User: The target is a C_GCAxxG_C_C family protein from Clostridia.

Target sequence: MDKVQLAVENFAKKKYNCTQAVVCAFCEDFGLSEVDGFRASEAFGGGMGKMGGVCGAVTGAYIIMGLANCAADLQNPTKSKMETYADVRELTKKFEDMNTSVLCRELKCEKPLRSCPGCVEDAAKLLVEYLEMRKQRQ

Starting minibinder: SDQFSDAEWSPEDFEMIRRIKAFSEGEIVLSDEDRAREEAFHARVLPRLKEARAERAAREAAGLPDAQ

Co-folded model of the target and the binder:
Amino acid sequence: MDKVQLAVENFAKKKYNCTQAVVCAFCEDFGLSEVDGFRASEAFGGGMGKMGGVCGAVTGAYIIMGLANCAADLQNPTKSKMETYADVRELTKKFEDMNTSVLCRELKCEKPLRSCPGCVEDAAKLLVEYLEMRKQRQ
Amino acid sequence: SDQFSDAEWSPEDFEMIRRIKAFSEGEIVLSDEDRAREEAFHARVLPRLKEARAERAAREAAGLPDAQ
């Protein structure tokens, strides 16, 4: 299944919010059910509860990056932290290069150049690229 | 998120802006043609927007007012 197409359809056809659209397209590959992914991601829509913060599509990508990269070692809780943060900054920079901002309030300005499903598509493409590069890292 | 003056936008640009907002609100089914038109619009406008933001940042650092 084309994960990018699924993420766009989750938003445009199933009416998931931007974060749910991205998370639900990828989360089962990492052991999180679609329902649990849907529940966990709801709060991040509208740039975190409609506050215009970080774009929901981008925060959805962060959730999947965490699921993919976290060592999940509760006895050594910082084991993967710095690598995960670096990966987040890199993906964020790429999204900013594509769309000039990661902030929902700036992306949804008076004269937007990219739609919400477009932002979902962009974030999902960056996430696919990230996950492929990660496979080669291992 | 700096914006250009209204005089710099064609009627076709305003129509595309209206459609982008409608896509975001789920009011319009996203066709392949719509996706292609959005991508073309994005590619054309993005460099102008980056230039405008750079100019605004330079004016704010110098304490100058925004351009008209």

All structures and changes in binding here are a model's predictions, not laboratory measurements.

What happens on changing the binder's Leu46 to Trp?

Model: Leu46 to Trp comes out behind in the prediction. On helix 2, the leucine rests against the target's Met98 and Leu113. With tryptophan, the model cannot place the binder reliably, perhaps because the ring is too bulky. The starting design remains the reference, the best so far.

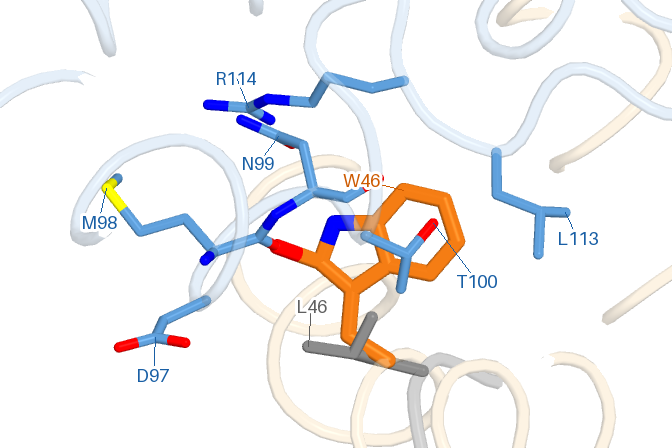
Leu46 to Trp, with the old side chain gray, the new one orange and target residues, including Met98 and Leu113, blue. Only one of the repeated predictions is pictured each time, with dashes for its possible hydrogen bonds; only those that persist from model to model count as bonds in the text.

User: What about Gln3 to Asp with Phe4 to Leu?

Model: The pair comes out ahead in the prediction and becomes the reference. In the binder's opening loop, Gln3 lies against the target's Lys111 and Phe4 only grazes it. Neither replacement holds a lasting contact, so the contacts don't explain the gain.

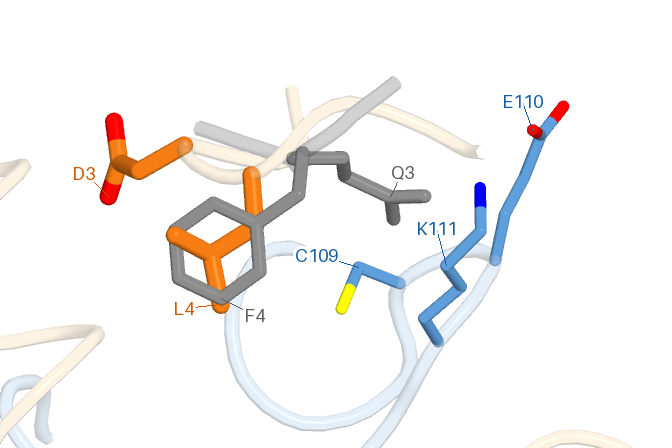
Gln3 to Asp and Phe4 to Leu, near target Glu110 and Lys111.

User: And Asp2 to Ile with Leu49 to Gly?

Model: This variant is far less likely to bind, by the model. Asp2 forms a salt bridge with target Lys111, though near the like-charged Glu110, while Leu49 on helix 2 covers target Thr100 and Leu113. No dependable binding arrangement remains. Losing the charge pair could be responsible, as could glycine removing packing and loosening the helix.

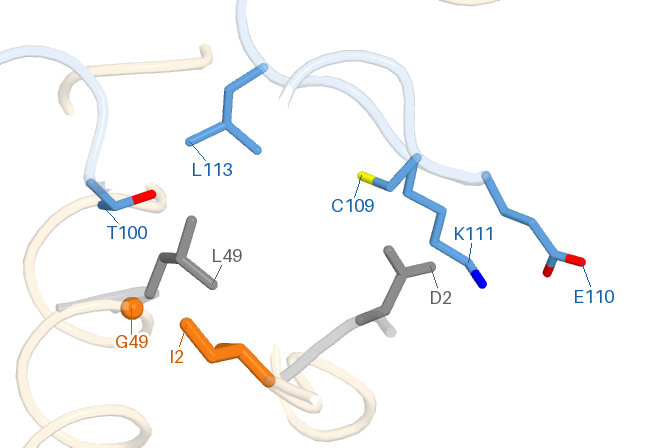
Asp2 to Ile and Leu49 to Gly, overlaid on the earlier design's pose, with target Thr100, Lys111 and Leu113.

User: How does Phe23 to Ala fare?

Model: It comes out ahead in the prediction and is carried forward. The phenylalanine on helix 1 touches target Ser115 and Pro117; alanine keeps only Pro117. The binder's Gly26 gains a backbone hydrogen bond to target Lys15, and its Val29 meets target Ala12, although its Arg53 stops packing against target Thr100. A smaller side chain may let the neighboring loop settle closer.

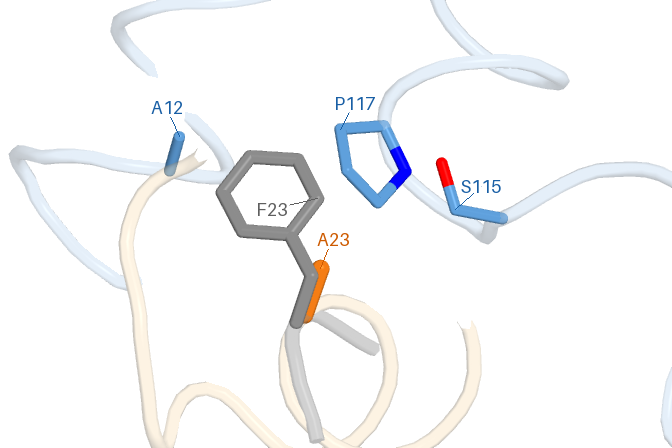
Phe23 to Ala, with target Ala12, Ser115 and Pro117.

User: What if a round combines Arg35 to Asn, His42 to Arg and Val45 to Leu?

Model: The prediction puts these helix 2 changes behind the reference. Asn35 loses the salt bridge to target Glu121, while Leu45 still touches target Leu113. Arg42 keeps histidine's contacts but brings positive charge near target Arg114. The binder's Asp6 also loses its bridge to target Lys111, and its Glu38 loses some contact with target Ser115. Repulsion may contribute, but no change is isolated.

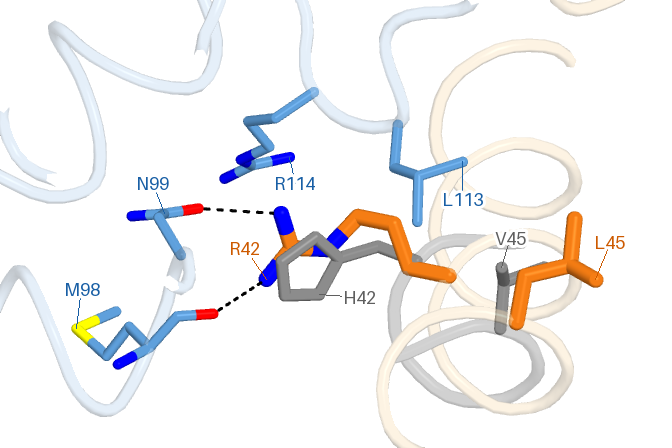
His42 to Arg and Val45 to Leu, with target Met98, Asn99, Leu113 and Arg114.

User: What about returning Asp3 to Gln?

Model: It comes out level in the prediction, so the reference stands. Neither loop residue holds on to the target here, though the binder's Arg53 regains its packing against target Thr100.

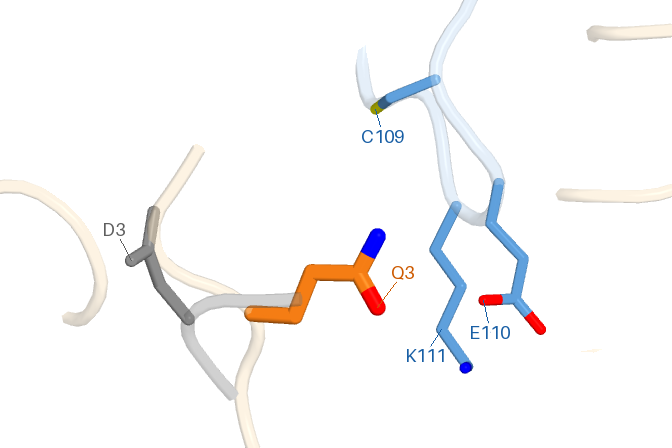
Asp3 to Gln, near target Glu110 and Lys111.

User: And Arg35 to Lys, His42 to Ile and Arg53 to Leu?

Model: Together they fall far behind in the prediction. In the reference, Arg35 pairs with target Glu121, His42 hydrogen-bonds to target Asn99 and the Met98 backbone, and Arg53 bonds to target Thr100. The variant has no trustworthy placement. Lysine keeps the charge, but isoleucine and leucine side chains cannot hydrogen-bond, which plausibly weakens helix 2's attachment.

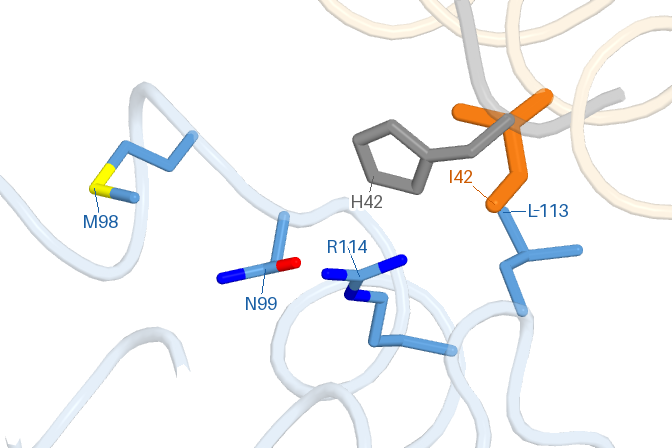
His42 to Ile, with target Met98, Asn99, Leu113 and Arg114.

User: What does Lys21 to Leu do?

Model: By the model, it makes binding far less likely. Lys21 on helix 1 lies along target Glu110 and Pro112 and hydrogen-bonds to the Glu110 backbone. With leucine, the binder's position becomes uncertain, suggesting that this site needs a long, positively charged hydrogen-bond donor.

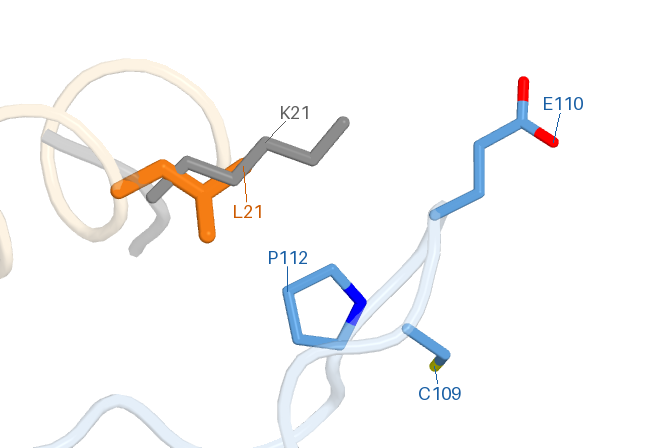
Lys21 to Leu, overlaid on the earlier design's pose, with target Glu110 and Pro112.

User: How about Asp3 to Gln, Trp9 to Leu and Val45 to His?

Model: This combination comes out ahead in the prediction and is the new reference. Leu9 retains tryptophan's contact with target Lys111, and His45 retains valine's with target Leu113. Gln3 now hydrogen-bonds to the target backbone at Glu110 and Lys111. The binder's Leu4 backbone also bonds to Lys111, and its Arg53 to the target's Glu106 backbone. Against that, binder Phe14 leaves Lys111, and binder Asp2 nears the like-charged Glu106.

Since Asp3 to Gln alone makes no difference, the gain seems to need at least one of the other changes. Perhaps the smaller Leu9 lets the opening loop rearrange.

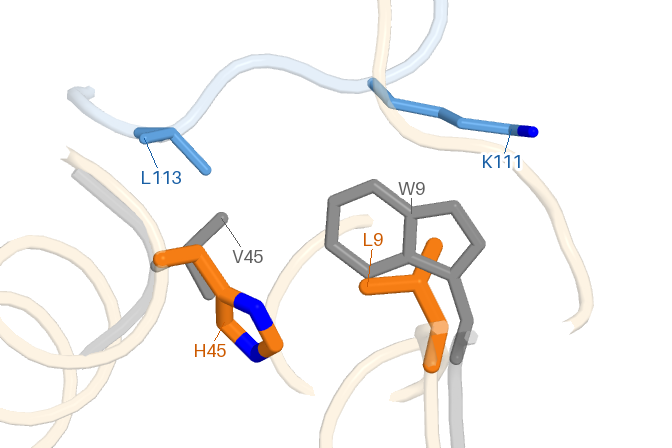
Trp9 to Leu and Val45 to His, with target Lys111 and Leu113.

User: What happens with Asp66 to Pro?

Model: The prediction is essentially unchanged, and the reference stays. This position lies in the binder's tail, where neither residue steadily engages the target.

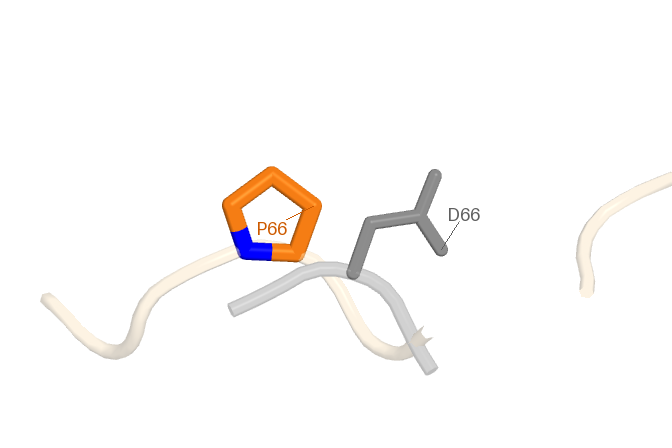
Asp66 to Pro, with no target residue close enough to draw.

User: And Lys21 to Asn, Arg35 to Ile and Glu38 to Gln?

Model: That design is much less likely to bind, by the model, which finds no convincing fit. In the reference, Lys21 bonds to the target's Glu110 backbone and Arg35 pairs with target Glu121. Glu38, on helix 2, forms a salt bridge with target Arg114 and hydrogen-bonds to target Ser115. Asparagine may be too short and glutamine lacks the charge, but the changes' effects cannot be separated.

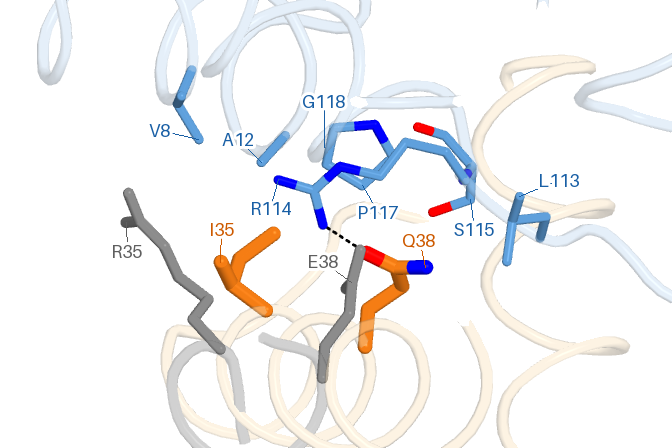
Glu38 to Gln and Arg35 to Ile, with target Arg114, Ser115 and Pro117.

User: What about Ser24 to Asp with Asp66 to Pro?

Model: They come out about even in the prediction and are not kept. On helix 1, Asp24 preserves serine's hydrogen bond to the target's Cys116 backbone and adds contact with target Ser115; Pro66 stays unengaged. Shifts elsewhere may cancel out: binder Glu39 and Arg53 gain salt bridges to target Arg114 and Glu106, while binder Ile20 and Ala23 lose touch with target Leu113 and Pro117, respectively.

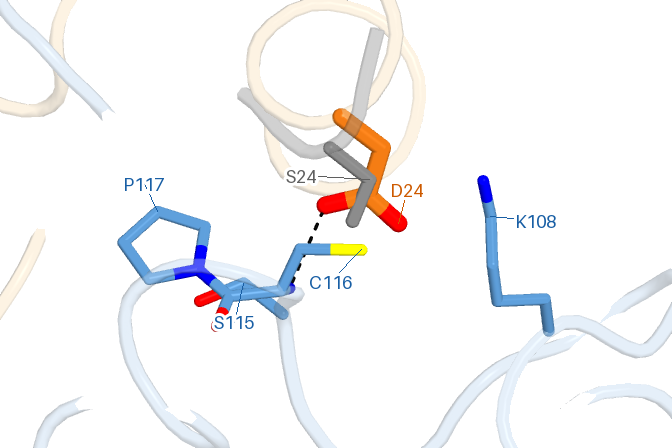
Ser24 to Asp, with target Ser115, Cys116 and Pro117.

User: How do Lys21 to Arg and Arg35 to Phe compare?

Model: Binding is about as likely as before, by the model, so the reference holds. Arg21 keeps the hydrogen bond to the target's Glu110 backbone, consistent with a need for a long donor. Phe35 trades the bridge to target Glu121 for nonpolar contact with target Val8 and Pro117, which may compensate.

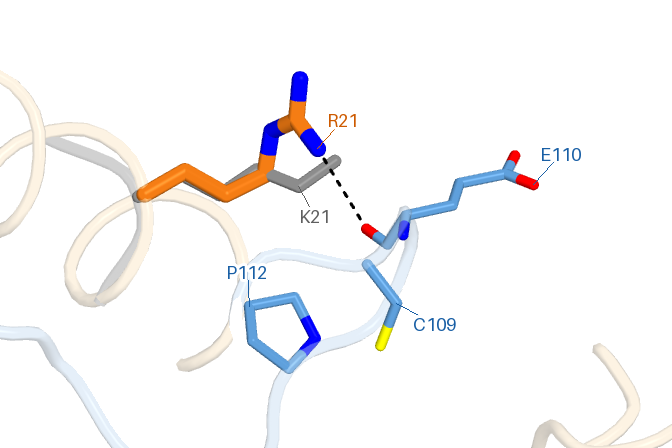
Lys21 to Arg, with target Glu110 and Pro112.

User: And Leu49 to Gln?

Model: The prediction is roughly a tie, and leucine stays. Glutamine still lies against target Thr100 and Leu113 and adds a hydrogen bond to Thr100. This partly polar spot seems to accept either side chain.

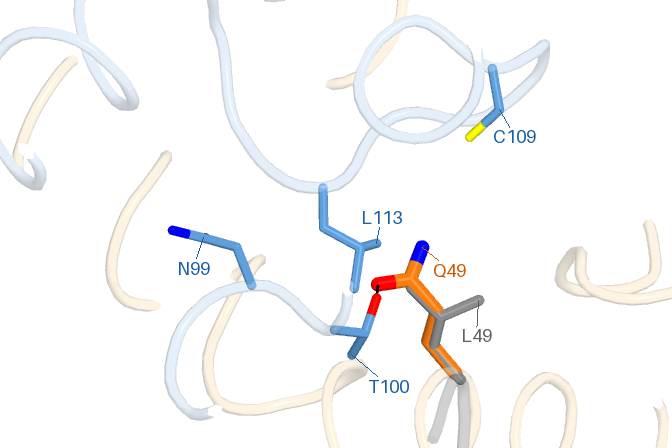
Leu49 to Gln, with target Thr100 and Leu113.

User: What does Arg35 to Tyr do?

Model: It comes out neither ahead nor behind in the prediction, leaving the reference in place. Tyrosine gives up the bridge to target Glu121 and leans on target Pro117, while binder Glu39 pairs with target Arg114. The original salt bridge appears replaceable.

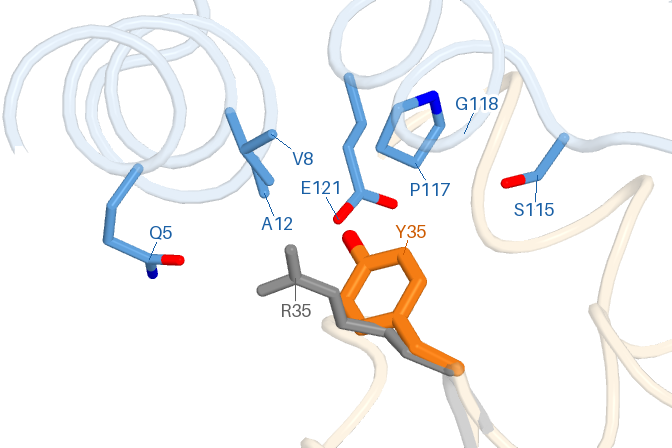
Arg35 to Tyr, with target Val8, Pro117 and Glu121.

User: What about Ala23 to Glu?

Model: This change is less likely to give binding, by the model, and is dropped. Glutamate leaves target Pro117 to hydrogen-bond with target Ser115. Meanwhile, binder Val29 loses target Ala12, and binder Glu38 loses packing against target Arg114 and Ser115. The larger, charged side chain may disturb its neighbors more than its new bond repays.

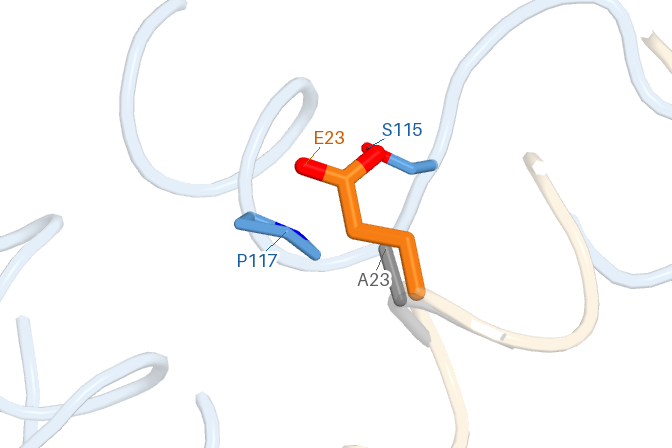
Ala23 to Glu, with target Ser115 and Pro117.

User: Which design is best overall?

Model: The reference carrying Phe4 to Leu, Trp9 to Leu, Phe23 to Ala and Val45 to His, with Gln3 restored. It comes out far ahead of the start in the prediction, with a confidently modelled interface.

Its sequence: SDQLSDAELSPEDFEMIRRIKAASEGEIVLSDEDRAREEAFHARHLPRLKEARAERAAREAAGLPDAQ

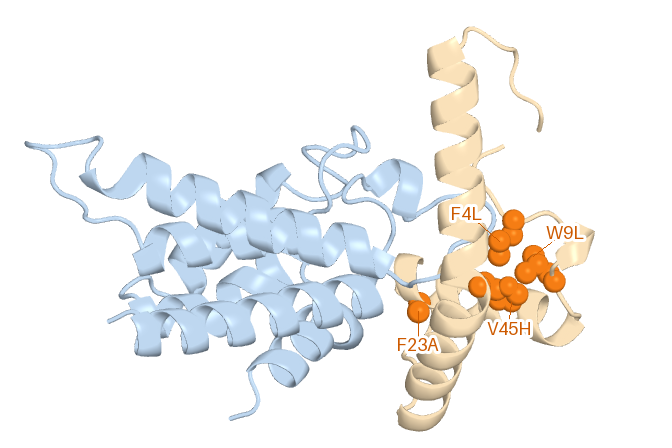
The final complex, with the target pale blue, the binder pale orange and side chains that differ from the start as orange spheres.

User: What does this target want from a binder?

Model: The predictions favor a binder that embraces the target's stretch from Glu110 to Pro117. On helix 1, that means lysine or arginine at 21, small alanine at 23, and serine or aspartate at 24 to meet the target backbone. In the opening loop, Gln3, Leu4, Asp6 and Leu9 gather around target Lys111, though their individual worth is unresolved.

On helix 2, they favor keeping acidic Glu38 beside target Arg114, and hydrogen-bonding His42 and Arg53 along target Met98 to Thr100, although that evidence comes from combined changes. Leu46, His45 and leucine or glutamine at 49 cover target Leu113. Position 35 accepts arginine or an aromatic ring.

The predictions argue against leucine at binder position 21, phenylalanine or glutamate at 23 and tryptophan at 46. Less certainly, they disfavor glycine at 49 and stripping several polar contacts from helix 2 at once.